Designing a minibinder for a bacterial EndoU nuclease domain

How does a small helical protein grip a surface that mixes positive charges, polar groups and aromatic rings? Covering such a surface displaces water, and the new contacts have to repay that cost. This is the problem posed by a site, built largely of strands, on the EndoU nuclease domain-containing protein of Mycobacterium talmoniae.

The target sequence is: MPFTPDNAPKVTDAQLAHILVGKPKKNGWSGGHGFGAGKGKSEFPESWDRTKIRDAIDQVLVQPAEIIRKGSTLYFRASVDGLPLAVRVKGRVHGRVQVWTAYPDLPIE

The starting binder, 84 residues long, is: SETYAEMMEKEMLQLGRDEIEDGHVKNEDDLEHTIDILTIQHEEEAREAGISKREFRRIMRRVKRVLLRHFKIVKRERRRRRNQ

All structures and binding effects described here are computed predictions, not measurements.

The binder meets the target with helix 1, helix 2 and the loop between them. Each variant makes one edit to the incumbent, the best design so far, and is compared with it.

What does Asp18Glu do in helix 1?

Prediction: Predicted affinity is about the same, and Asp18 stays. Both acids touch and hydrogen-bond to target Ser72. The longer glutamate also forms a salt bridge with target Lys90, without evident benefit.

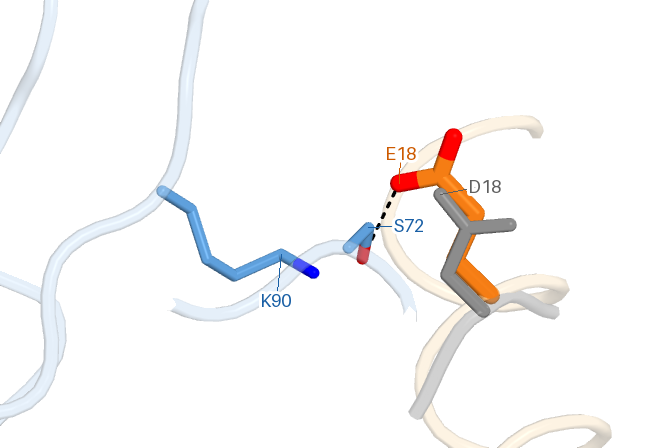
Asp18Glu is shown with target Ser72 and Lys90, with the old side chain gray, the new one orange and target residues blue. Throughout, dashed lines are the polar contacts of just the one model drawn; the discussion ignores those that don't recur across predictions.

How does His33Glu fare in helix 2?

Prediction: Predicted affinity is higher, and this variant becomes the incumbent. Histidine hydrogen-bonds to target Ser30. Glutamate gives up that bond but still rests against the serine, and it forms a salt bridge with target Lys41. The charge pairing probably helps, though binder His42 also gains packing and a hydrogen bond with target Arg92.

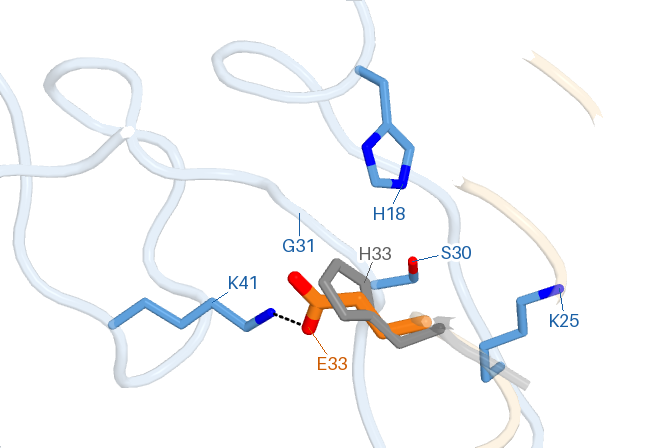
His33Glu is shown with target His18, Lys25, Ser30, Gly31 and Lys41.

What follows from Thr34Tyr in helix 2?

Prediction: Predicted affinity is much lower, so Thr34 stays. The small threonine lies against target Trp100, whereas the tyrosine variant cannot be placed reliably on the target. There may be too little room for its ring.

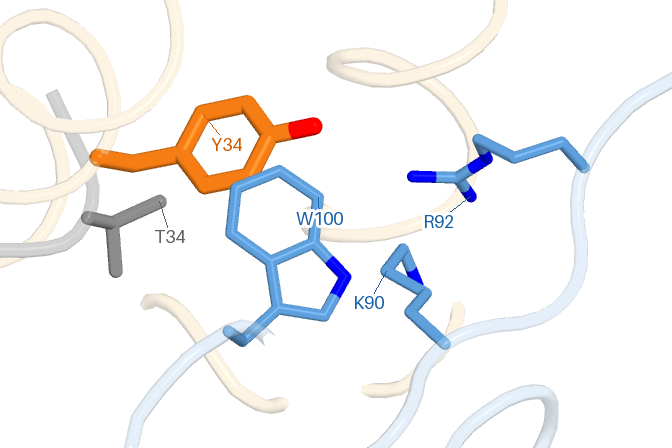
Thr34Tyr is shown with target Lys90, Arg92 and Trp100.

What does His24Phe do in the loop?

Prediction: The variant has higher predicted affinity, and Phe24 is carried forward. Histidine contacts target Lys70, Tyr75 and Arg88 and hydrogen-bonds to the tyrosine. Phenylalanine loses that bond, keeps those neighbours and adds target Thr73. A fuller fit against these strands seems to outweigh the lost bond.

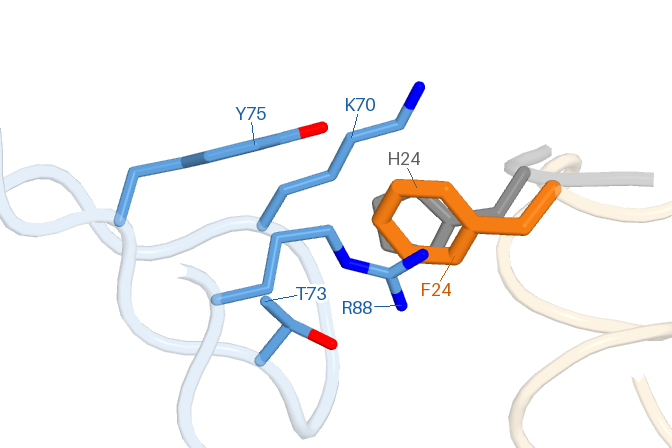
His24Phe is shown with target Lys70, Thr73, Tyr75 and Arg88.

How does Glu19Phe fare in helix 1?

Prediction: Predicted affinity is far lower, and the edit is dropped. Glutamate forms salt bridges with target Arg88 and Lys90, and it both touches and hydrogen-bonds to target Trp100. With phenylalanine, no dependable bound structure emerges, plausibly because a bulky neutral ring cannot supply those polar interactions.

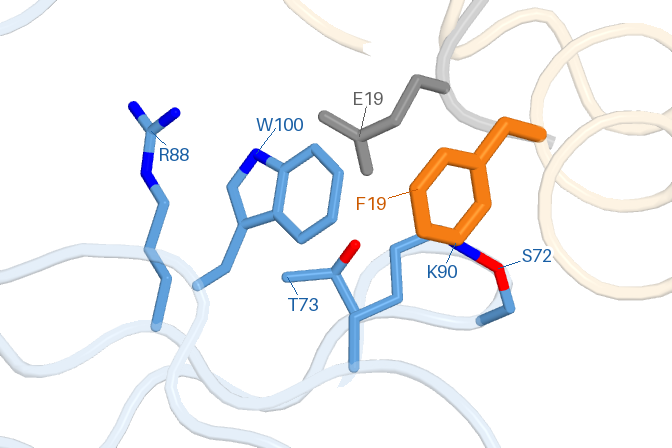
Glu19Phe is shown with target Ser72, Thr73, Arg88, Lys90 and Trp100.

What comes of Gln41Leu in helix 2?

Prediction: Predicted affinity is essentially unchanged, and Gln41 remains. Glutamine lies against target Gln98 and Trp100 and hydrogen-bonds to the backbone of target Val99. Leucine keeps the packing and trades the bond for contact with target Gln15, suggesting that the bond is dispensable.

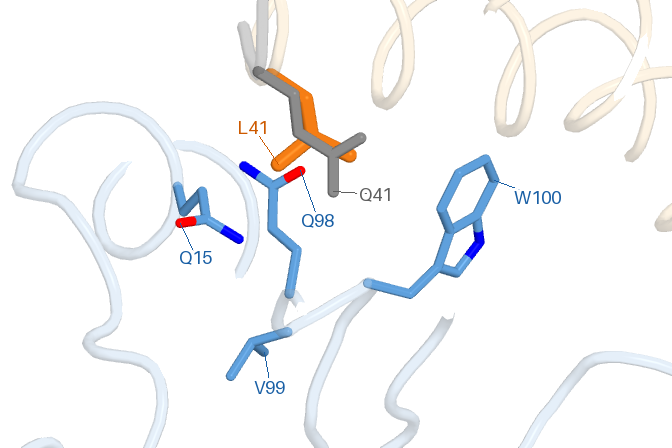
Gln41Leu is shown with target Gln15, Gln98, Val99 and Trp100.

What does Ile37Met do in helix 2?

Prediction: The edit lowers predicted affinity, so Ile37 stays. Both side chains touch target Trp100, and methionine also reaches target His18. Although hydrogen bonds appear elsewhere, binder Glu19 loses its bond to Trp100, and binder Glu33 its salt bridge with target Lys41. The longer, more flexible chain may unsettle an arrangement that branched isoleucine supports.

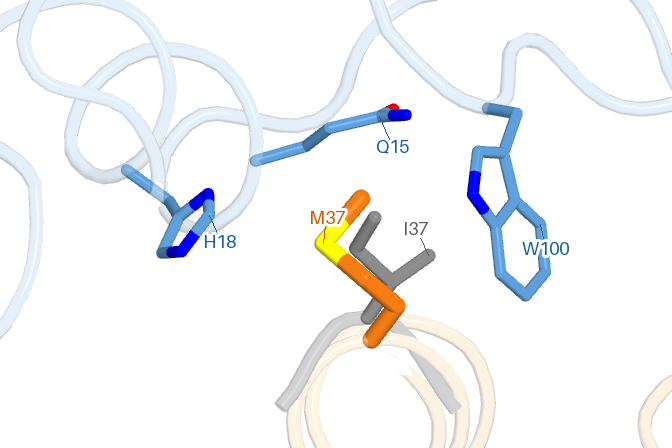
Ile37Met is shown with target Gln15, His18 and Trp100.

What about Leu38Lys, one position along?

Prediction: Predicted affinity is much lower, and Leu38 is retained. Leucine sits against target Trp100, while the lysine variant yields no trustworthy model of the complex. A likely reason is that it replaces a hydrophobic contact with a positive charge, facing a site already rich in lysine and arginine.

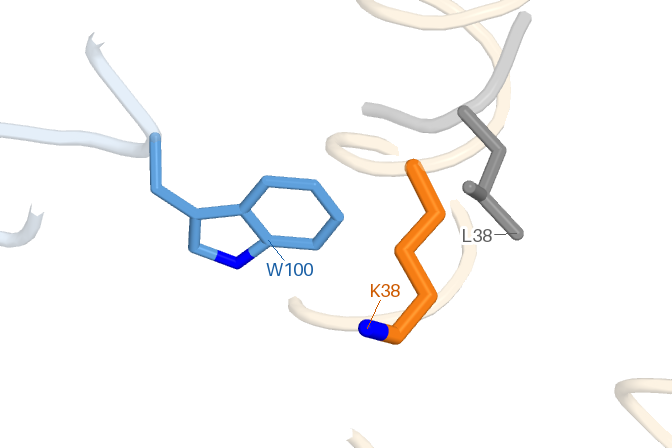
Leu38Lys is shown with target Trp100.

How does Glu19Asp fare in helix 1?

Prediction: This variant has far lower predicted affinity, and Glu19 stays. Aspartate keeps the salt bridges with target Arg88 and Lys90 and the hydrogen bond to target Trp100, but no longer packs against Lys90. Binder Asp29, Glu33 and Thr34 lose touch with target Asn27, Ser30 and Trp100, respectively. Perhaps the shorter acid reaches its partners only by shifting the binder, at the expense of helix 2.

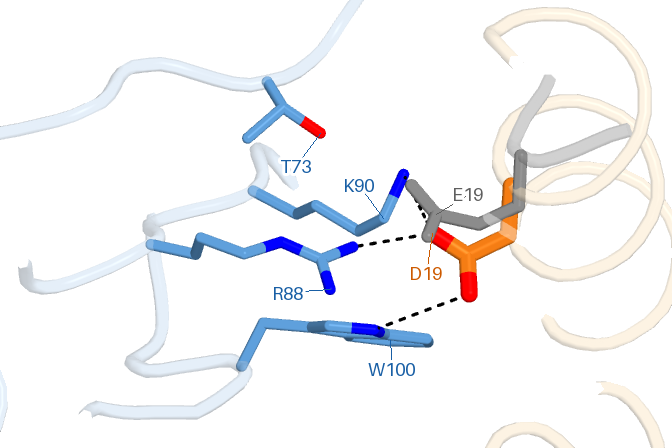
Glu19Asp is shown with target Thr73, Arg88, Lys90 and Trp100.

What follows from Gln41Met in helix 2?

Prediction: Predicted affinity holds about level, and the incumbent stands. Methionine loses the backbone hydrogen bond to target Val99 but still contacts target Gln98 and Trp100. Glutamine, leucine and methionine all share this packing, which may be what the position mainly provides.

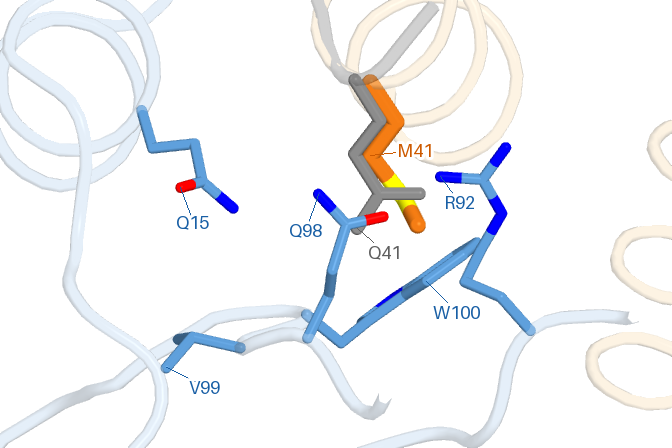
Gln41Met is shown with target Gln15, Arg92, Gln98, Val99 and Trp100.

What does Phe24Arg do in the loop?

Prediction: There is little change in predicted affinity, so Phe24 remains. Arginine exchanges most of the ring's packing for hydrogen bonds to target Ser72, Thr73 and the Lys70 backbone. It also brings positive charge near target Lys90, and binder Glu19 loses its salt bridge with target Arg88, so gains and costs may cancel. Like phenylalanine, and unlike histidine, it touches Thr73.

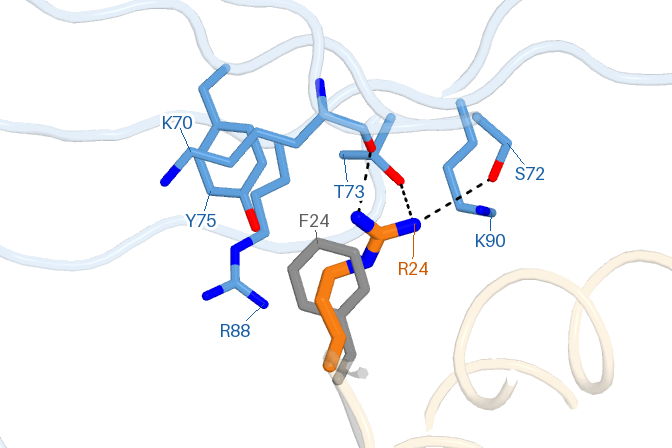
Phe24Arg is shown with target Lys70, Ser72, Thr73, Tyr75, Arg88 and Lys90.

What comes of Glu11Tyr in helix 1?

Prediction: Predicted affinity is lower, and Glu11 is kept. Glutamate lies against target Arg92 and Val93, forming a salt bridge with the former and a hydrogen bond to the backbone of the latter. Tyrosine instead touches only target Arg96, and some helix 2 contacts disappear. The ring appears to be a poor exchange for a charged anchor.

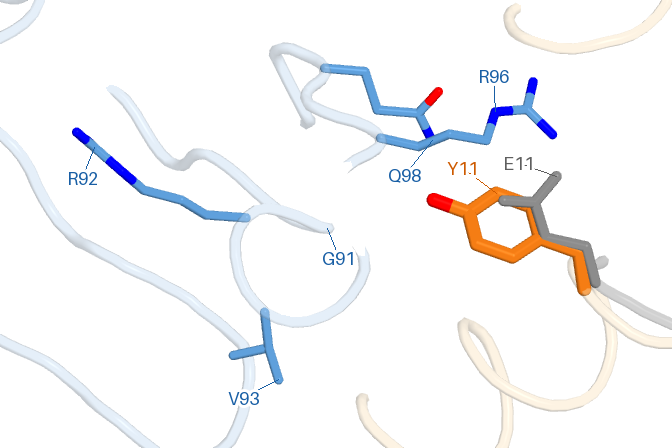
Glu11Tyr is shown with target Gly91, Arg92, Val93, Arg96 and Gln98.

How does His42Gln fare in helix 2?

Prediction: Predicted affinity is comparable, and His42 stays. Glutamine preserves the hydrogen bond to target Arg92 but not histidine's packing against it, so that packing probably contributes little.

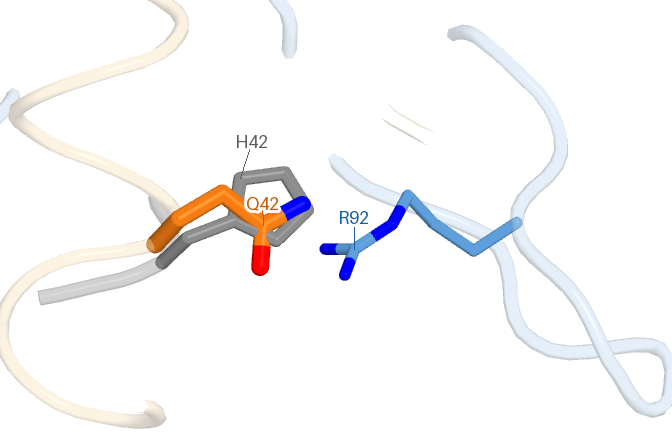
His42Gln is shown with target Arg92.

What about Asp18Asn in helix 1?

Prediction: The edit leaves predicted affinity about where it is and is not adopted. Either side chain simply rests against target Ser72. Taken with the glutamate variant, this suggests that charge matters little at position 18.

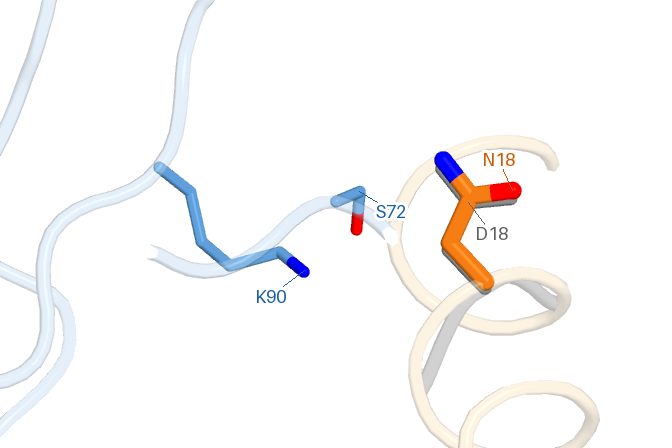
Asp18Asn is shown with target Ser72 and Lys90.

What does Leu15Phe do in helix 1?

Prediction: Predicted affinity is much lower, so Leu15 remains. Leucine touches target Lys90, and phenylalanine extends that contact to target Gly91, Arg92 and Trp100. Meanwhile, binder Asp22 loses a hydrogen bond to target Ser72 as binder Asp18 gains one, and binder His42 stops packing against Arg92. Crowding is possible, but the contacts do not explain so large a loss.

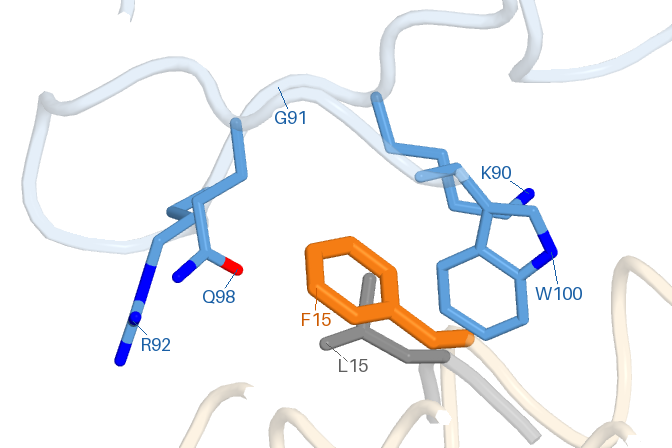
Leu15Phe is shown with target Lys90, Gly91, Arg92, Gln98 and Trp100.

What follows from Asp29Leu in helix 2?

Prediction: Predicted affinity is higher, making this variant the incumbent. Aspartate touches only target Asn27, whereas leucine lies across target Lys25, Asn27, Gly28 and Trp29. Target His18 also gains contact with binder Glu33 and Ile37 while losing it with binder Asp36. A nonpolar side chain plausibly suits the tryptophan and the hydrocarbon stem of the lysine, and it sheds water more easily than an acid.

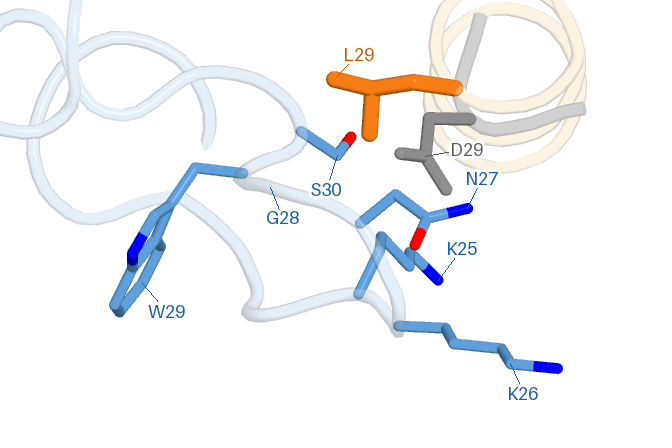
Asp29Leu is shown with target Lys25, Lys26, Asn27, Gly28, Trp29 and Ser30.

How does Asp36Asn fare in helix 2?

Prediction: The variant has lower predicted affinity, and Asp36 stays. In the incumbent, aspartate forms a salt bridge with target Lys25 and a hydrogen bond to target Ser30. Asparagine keeps the bond and touches target His18, but the bridge is lost, as is the one between binder Glu33 and target Lys41. Because the two side chains are similar in size, the missing charge is the likely cause.

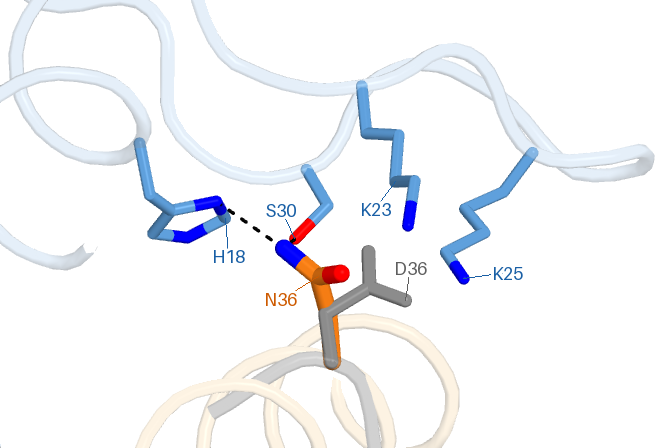
Asp36Asn is shown with target His18, Lys23, Lys25 and Ser30.

The best design overall is His33Glu + His24Phe + Asp29Leu. Its predicted affinity is much higher than that of the starting binder, and its interface is modelled with confidence.

Its sequence is: SETYAEMMEKEMLQLGRDEIEDGFVKNELDLEETIDILTIQHEEEAREAGISKREFRRIMRRVKRVLLRHFKIVKRERRRRRNQ

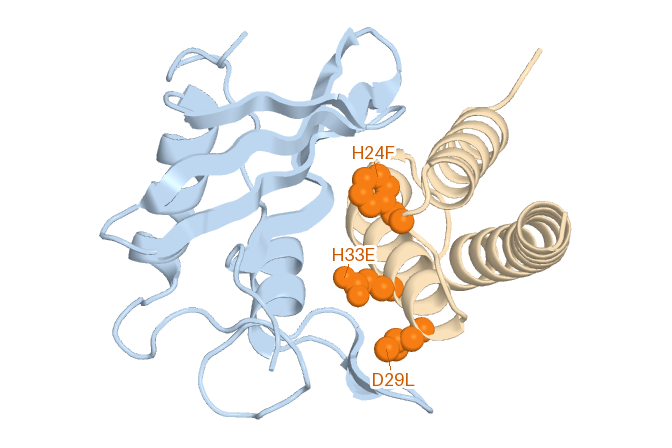
The whole final complex is shown with the target pale blue, the binder pale orange and the side chains from His33Glu + His24Phe + Asp29Leu as orange spheres.

What does this target want from a binder?

The predictions favor a close fit around target Trp100, supplied by small Thr34, aliphatic Ile37 and Leu38, and glutamine, leucine or methionine at binder position 41. Around that centre they favor well-placed acids: binder Glu19 for target Arg88 and Lys90, Glu11 for target Arg92, Glu33 for target Lys41, and Asp36 for target Lys25. They also favor leucine at binder position 29, beside target Trp29, and phenylalanine or arginine over histidine at position 24. Binder positions 18 and 42 tolerate the polar replacements tried, while Asp22, Glu32, Ile40 and Glu45 make contacts whose importance is untested.

The predictions argue against bulky rings at binder positions 11, 15, 19 and 34, lysine at 38, methionine at 37, and neutralizing Asp36. They also disfavor shortening Glu19, where reach appears to matter even when the charge is preserved.